Reading an antibody interface with a BRCT domain-containing protein

The starting design is an antibody Fv whose heavy chain (HC) and light chain (LC) are modelled against a BRCT domain-containing protein.

Target: MADLKGKTFCFTGKLDSMTRKEAQELVEKHGGVSKSSVVKNLTYLVSNSDKETTKIIKAKEQGTKIITEKQFLELIK

Starting design: VH: QITLKESGPTLVKPTQTLTLTCTFSGFSLDTAGVGVSWIRQPPGKALEWLASIAPYDLKVNNPSLKSRLTVTKDTSKNQVVLTMTNMDPVDTATYYCARFRIIDDIVIGFDVWGQGTLVTVSS VL: DIQMTQSPSSLSTSVGDRVTITCRASQGIDDDLAWYQQKPGKAPKLLIYAASNLYSGVASRFSGSGSGTDFTFTISSLQPEDVATYFCQQRKIGLATFGQGTKLEIK

In silico complex, binder last:
């Protein structure tokens, strides 16, 4: 079972398999922490879009990893 | 036109494994926000959700039934398969498959259902 | 694990009456609640989603309200074809739970 302790997640844009609220709750269920914004030291920004949104720009500026929904689901499998 | 149909045995013996197939048309499991679930209903009783499969092969099982449930998909045949181990007379129920949708972060729920199939567990 | 408790278990009333059914969640579920109608021998039919949204093709006499833990389903003027069992259903993190149902009959 996946363990997300010490990892922080922010979601931007729509997901395909669940609501963003459900994804945030799933992170918490596995011991991780969900954030509403791209905070300093954020572990992952989850996005299915290539578009340069405010969150994506901030993540790139501070070196936060940006992963897709599919990659996020692989972390919790 | 969207349809789902359950198929499989209608009589199983206690301890046997039940395998049910949901054959659907008019939608794809690769579509964002679309999934298929299995729900059962014992005669005269409440509905009980069993398992779901969603995009990226996301599978969720009812925790009260734990490892008894396996849900898989066969995308080449537009099918979802439920396997339920160690059947008991208490598992006698009508078994449904249903489509669920999530649109714009809103859960629509089970918007299209199959007709259901009665599975009797008896010696 | 979230339990859903419906009230009443059964209800008998007259054509034209206002019908109210309630559903209570054991913990907060925001507005992630649906209402279904099931007639004998048939699969359930979705009526209301996200607590208050009327599903496509459903008659306007059906409505829903509520958020958090307390939810209400209303039929503004009961019709003969509304005789059925009604279920609420919540979804949280992909897990779904149904209420035990309310059997609605006409006097």
């Amino acid at each position: 079972m996946a363990d997300l302790k010490g990892k922080t997640f922010c979601f931007t844009g729509k997901l395909d398999s669940m609501t963003r609220k459900e994804a945030q709750e799933l992170v918490e269920k596995h011991g991780g922490v969900s954030k509403s914004s791209v905070v300093k030291n954020l572990t992952y920004l989850v996005s299915n879009s290539d578009k340069e949104t405010t969150k994506i720009i901030k993540a790139k500026e501070q070196g936060t990893k940006i992963i897709t929904e599919k990659q996020f689901l692989e972390l919790i499998k | 036109q969207i349809t789902l149909k359950e198929s499989g045995p209608t009589l199983v013996k206690p301890t046997q494994t039940l395998t049910l197939t949901c054959t659907f048309s008019g939608f794809s499991l690769d579509t964002a926000g679309v999934g298929v679930s299995w729900i059962r209903q014992p005669p005269g009783k409440a509905l009980e959700w069993l398992a779901s499969i969603a995009p990226y092969d996301l599978k969720v099982n009812n925790p009260s039934l734990k490892s008894r449930l396996t849900v898989t998909k066969d995308t080449s045949k537009n099918q979802v398969v439920l396997t339920m181990t160690n059947m008991d007379p208490v598992d006698t129920a009508t078994y449904y498959c249903a489509r669920f949708r999530i649109i714009d972060d809103i859960v629509i729920g089970f918007d299209v259902w199959g007709q259901g199939t009665l599975v009797t567990v008896s010696s | 694990d979230i339990q859903m408790t419906q009230s009443p278990s059964s209800l008998s009333t007259s054509v034209g009456d206002r019908v109210t059914i309630t559903c209570r969640a054991s913990q907060g579920i925001d507005d992630d609640l649906a209402w279904y109608q099931q007639k004998p021998g048939k699969a359930p039919k979705l009526l209301i989603y996200a607590a208050s949204n009327l599903y496509s093709g459903v008659a306007s006499r059906f409505s829903g309200s509520g958020s958090g833990t307390d939810f209400t389903f209303t039929i503004s003027s009961l019709q003969p074809e509304d005789v059925a069992t009604y279920f609420c259903q919540q979804r949280k993190i992909g897990l779904a739970t149904f209420g035990q149902g309310t059997k609605l009959e006409i006097k």

Every structure and binding outcome here is a prediction from a computed interface, not a measurement. Numbering is sequential along each chain, and residues without an HC or LC label belong to the target.

The first two HC loops meet the target loop at Asp16 and Ser17, with HC Tyr56 also reaching the helix bearing Leu73. In the third loop, HC Ile102 rests on Met18, while HC Asp104 and HC Asp105 pair with Lys14 and Arg20. Along that helix, LC Asp30, LC Arg91 and LC Lys92 form salt bridges with Lys21, Glu22 and Glu25, respectively.

1. Annotation for HC Ile102 to Lys: predicted to be strongly affinity-reducing. The isoleucine lies against Met18, whereas the mutant cannot be placed reliably on the target. A charged side chain probably suits this nonpolar contact poorly.

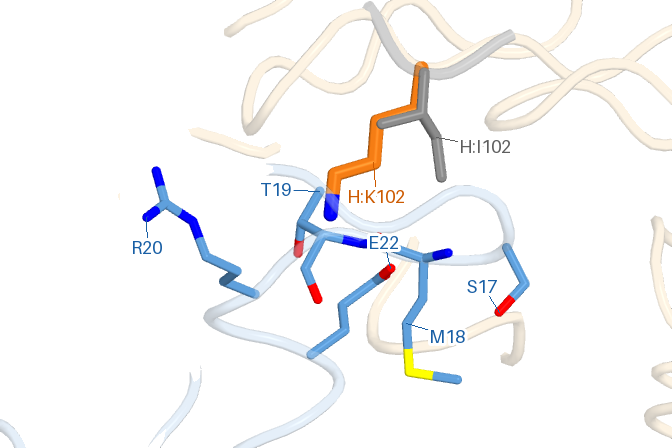
HC Ile102 to Lys near Met18 and Thr19, with the old side chain gray, the new one orange and target residues blue. Dashes in these pictures mark polar contacts in a single prediction; some don't hold up in repeat predictions, and the text doesn't count them.

2. Consequence of HC Leu58 to Tyr: strengthened binding, as modelled. From the second HC loop, leucine reaches only Ser17, while tyrosine adds Met18, Leu26 and Leu73. The larger ring appears to span a hydrophobic patch that leucine misses. This mutant becomes the running best.

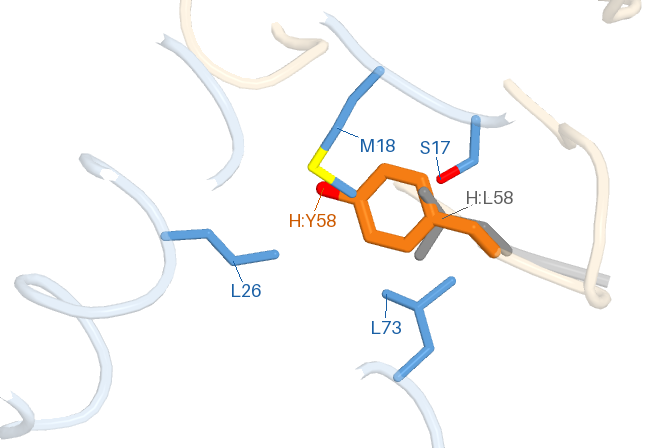
HC Leu58 to Tyr beside Ser17, Met18, Leu26 and Leu73.

3. HC Val34 to Lys, LC Arg91 to Ser and LC Ile93 to Val on the target: probable severe impairment. The original residues respectively graze Asp16, pair with Glu22 and lean on Glu25 and Leu26. No dependable pose emerges. Losing the salt bridge may matter, but the three effects cannot be separated.

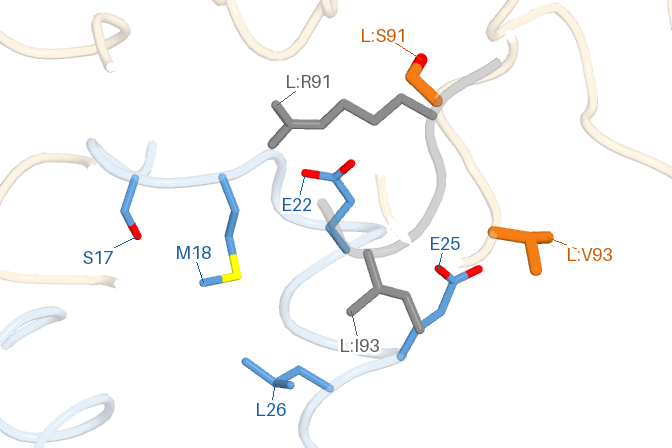
LC Ile93 to Val and LC Arg91 to Ser near Glu22, Glu25 and Leu26.

4. Grafting HC Val107 to Gly onto the running best is predicted to loosen its grip. Valine only brushes Thr19 and Glu22, and glycine only Thr19. Nearby, however, HC Asp105 loses its Thr19 contact and its hydrogen bond to the Arg20 backbone, suggesting that flexible glycine unsettles the third HC loop in this setting.

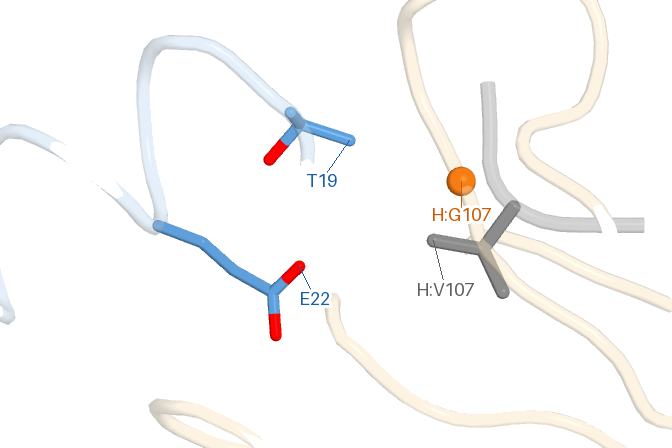
HC Val107 to Gly beside Thr19 and Glu22.

5. Annotation for HC Tyr58 to Val: affinity-reducing in the model. Valine keeps Ser17 and Leu73 but gives up Met18 and Leu26, probably because it is too short. The bridge from LC Lys92 to Glu25 also disappears.

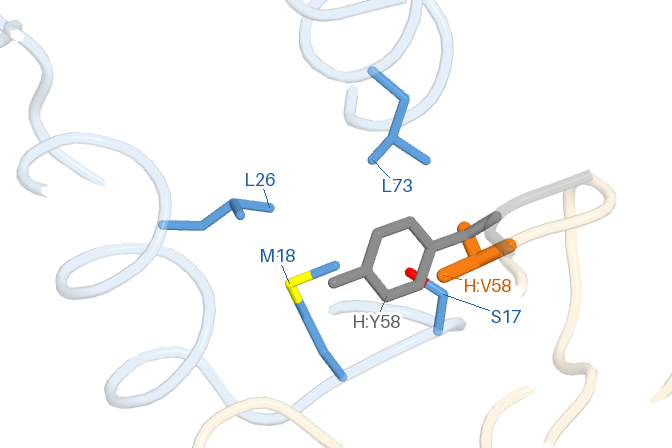
HC Tyr58 to Val with Ser17, Met18, Leu26 and Leu73.

6. Consequence of HC Asp105 to Ser: greatly weakened predicted binding. Aspartate touches Thr19 and holds Arg20 through both a salt bridge and a backbone hydrogen bond. The mutant has no reliable placement, and serine presumably lacks the charge and reach for that double role.

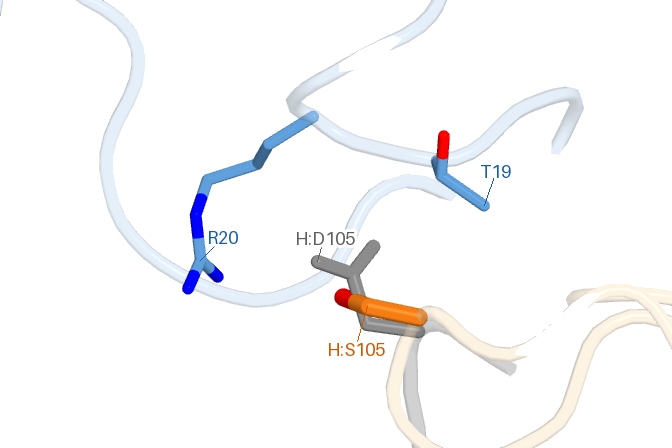
HC Asp105 to Ser beside Thr19 and Arg20.

7. HC Tyr56 to Met on the target: probable impairment. Methionine still lies against Asp16, Glu69, Lys70 and Leu73, but the hydrogen bond to Asp16 goes, and HC Pro55 leaves Ser17. Filling the space seems insufficient without tyrosine's hydroxyl or rigid ring.

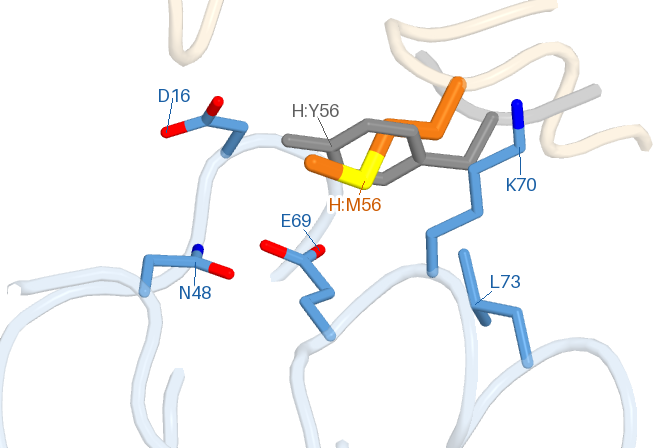
HC Tyr56 to Met among Asp16, Glu69, Lys70 and Leu73.

8. Grafting HC Tyr58 to Glu, HC Asp105 to Lys and LC Arg91 to Phe onto the running best is expected to loosen its grip sharply. No trustworthy pose results. In the old arrangement, these mutations would put a charge on the hydrophobic patch, set lysine against Arg20 and remove the Glu22 bridge. Any of these could contribute.

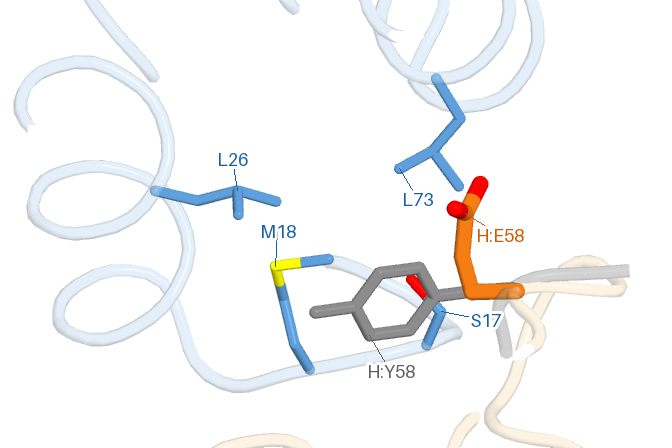
HC Tyr58 to Glu near Met18, Leu26 and Leu73.

9. Annotation for HC Tyr56 to Pro, HC Asp105 to Asn and HC Val107 to Leu: computed to be strongly affinity-reducing. The mutant's placement is uncertain. Proline cannot supply tyrosine's hydrogen bond to Asp16, and neutral asparagine cannot form a salt bridge with Arg20, but no mutation is isolated here.

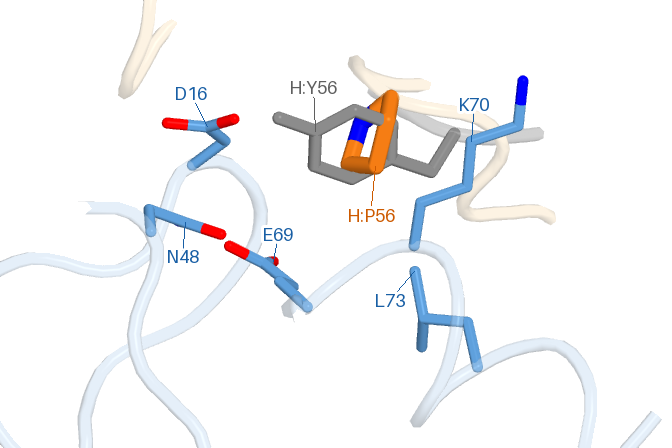
HC Tyr56 to Pro with Asp16, Glu69, Lys70 and Leu73.

10. Consequence of HC Val107 to Gly, HC Ile108 to Val and LC Gly94 to Leu: strengthened predicted binding. In the third LC loop, glycine only skims Glu22, whereas leucine settles against Met18, Glu22 and Leu26. HC Val108 gains glancing contact with Thr19 and Glu22, and HC Tyr58 trades Ser17 and Leu26 for Ile76. Added nonpolar packing plausibly helps, but the credit belongs to the set, which includes a mutation that hurts alone. All three carry forward.

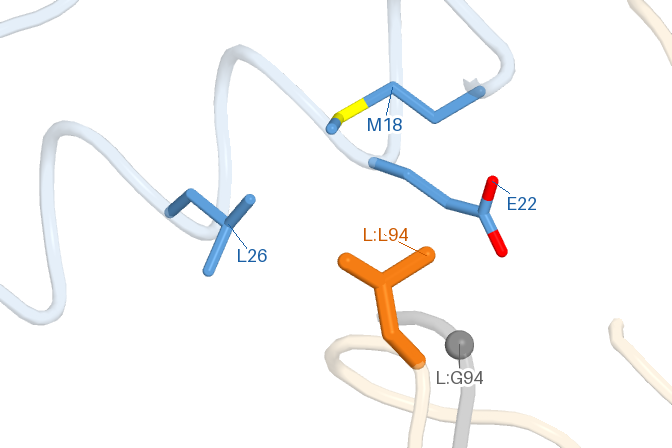
LC Gly94 to Leu beside Met18, Glu22 and Leu26.

11. LC Leu94 to Asp on the target: probable major impairment. Aspartate holds none of leucine's contacts steadily, and HC Asp105 loses its hydrogen bond to Arg20. A carboxylate is likely unwelcome beside nonpolar Met18 and Leu26 and acidic Glu22.

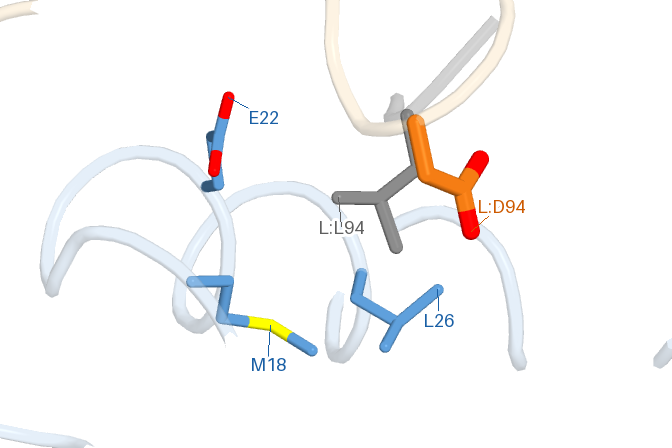
LC Leu94 to Asp near Met18, Glu22 and Leu26.

12. Grafting HC Ile102 to Gln onto the running best greatly loosens its modelled grip. Isoleucine now covers Ser17, Met18 and Thr19. Glutamine keeps the Thr19 contact and hydrogen-bonds to the backbone of Leu15 and Met18, while HC Asp105 loses its hydrogen bond to Arg20. The new polar bonds apparently do not repay the losses.

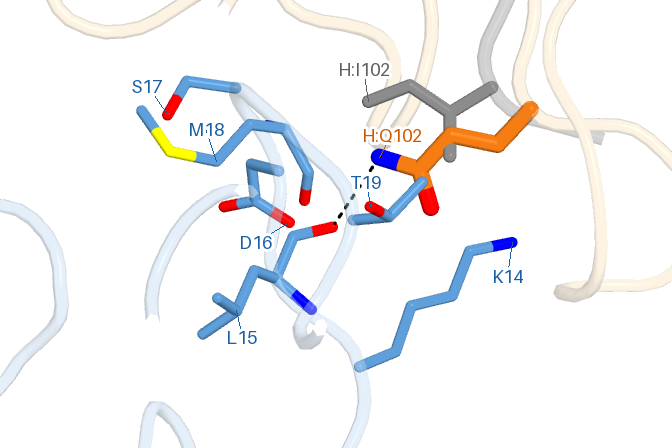
HC Ile102 to Gln with Leu15, Ser17, Met18 and Thr19.

13. Annotation for HC Tyr58 to Ile, LC Asp30 to Ser and LC Lys92 to Arg: predicted to be sharply affinity-reducing. Isoleucine retains Leu73 but loses Met18 and Ile76. Serine replaces the Lys21 salt bridge with a hydrogen bond, although LC Asp31 picks up a bridge there, and arginine still pairs with Glu25. Lost packing is a plausible cause, but is not isolated.

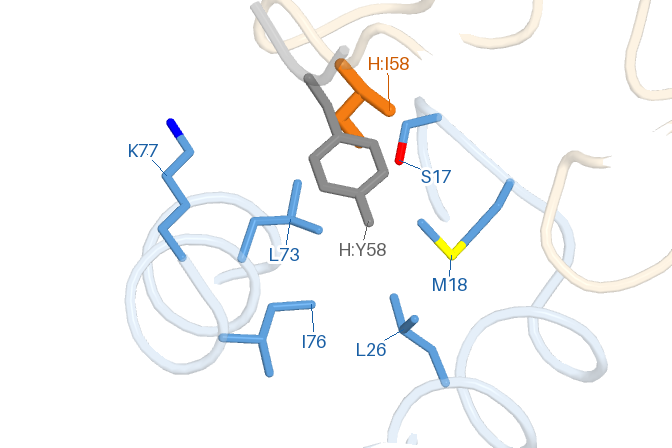
HC Tyr58 to Ile near Met18, Leu73 and Ile76.

14. Consequence of HC Val108 to Ile: weakened binding in the model. Restoring isoleucine removes the light contacts with Thr19 and Glu22, while LC Leu94 loses Met18 and HC Tyr58 loses Ile76. The smaller valine may help indirectly, by letting those side chains seat.

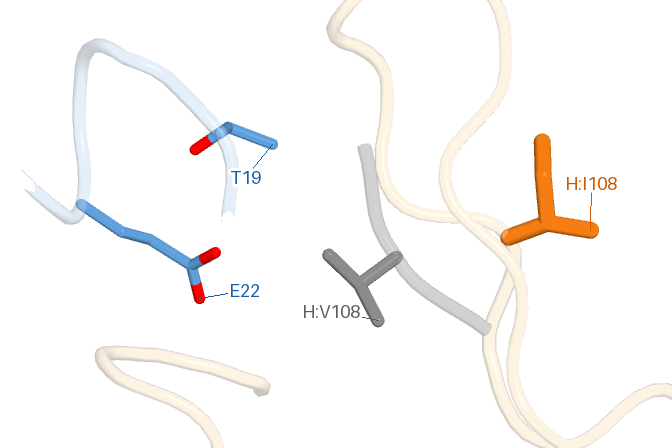
HC Val108 to Ile beside Thr19 and Glu22.

15. LC Ile93 to Leu on the target: probable improvement. In the running best, isoleucine rests only on Lys29. Leucine adds Glu25 and Leu26, and neighboring LC Lys92 gains packing against Glu25. Branching farther from the backbone seems to fit this helix face better. The mutation is kept.

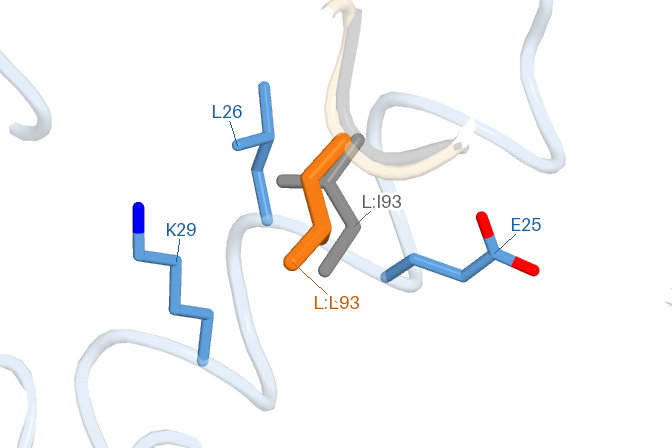
LC Ile93 to Leu with Glu25, Leu26 and Lys29.

16. Grafting HC Pro55 to Leu, HC Phe100 to Trp and HC Asp105 to Asn onto the running best is predicted to loosen its grip severely. Beforehand, proline sits on Asp16 and Ser17, phenylalanine grazes Ser17 and aspartate pairs with Arg20. The mutant finds no convincing pose, which could reflect crowding, lost charge or both.

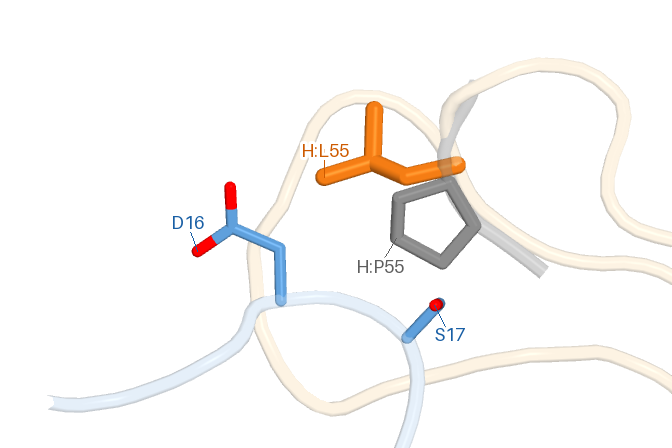
HC Pro55 to Leu beside Asp16 and Ser17.

The best design overall is mutant 15, which carries HC Tyr58, HC Gly107, HC Val108, LC Leu93 and LC Leu94. It is predicted to bind far better than the start, and its interface is modelled with confidence.

Final design: VH: QITLKESGPTLVKPTQTLTLTCTFSGFSLDTAGVGVSWIRQPPGKALEWLASIAPYDYKVNNPSLKSRLTVTKDTSKNQVVLTMTNMDPVDTATYYCARFRIIDDIGVGFDVWGQGTLVTVSS VL: DIQMTQSPSSLSTSVGDRVTITCRASQGIDDDLAWYQQKPGKAPKLLIYAASNLYSGVASRFSGSGSGTDFTFTISSLQPEDVATYFCQQRKLLLATFGQGTKLEIK

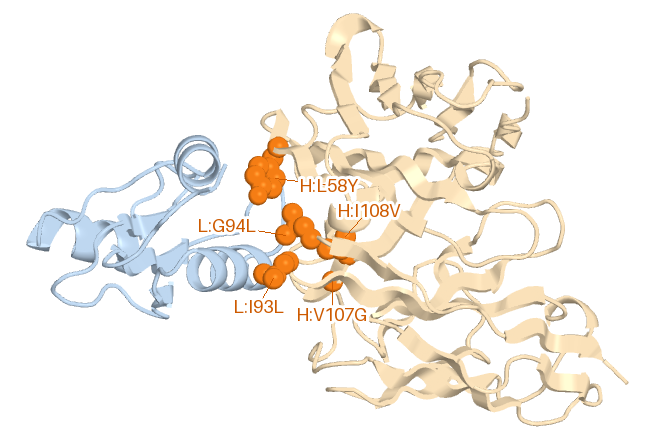
The final complex, with the target pale blue, the binder pale orange and side chains that differ from the start as orange spheres.

The predictions favor a binder that covers the nonpolar surface around Met18, Leu26, Leu73 and Ile76. That means a large aromatic at HC 58, an aliphatic side chain at HC 102, and leucines at LC 93 and LC 94, supported by the smaller valine at HC 108. Among polar contacts, they favor aspartate at HC 105 for Arg20 and tyrosine at HC 56 for Asp16. The LC salt bridges to Lys21, Glu22 and Glu25 remain in the best design, though no mutant tests them singly.

They argue against polar or charged residues facing Met18, a smaller side chain at HC 58, and losing the negative charge at HC 105. Glycine at HC 107 is unfavorable alone and is supported only alongside HC Val108 and LC Leu94.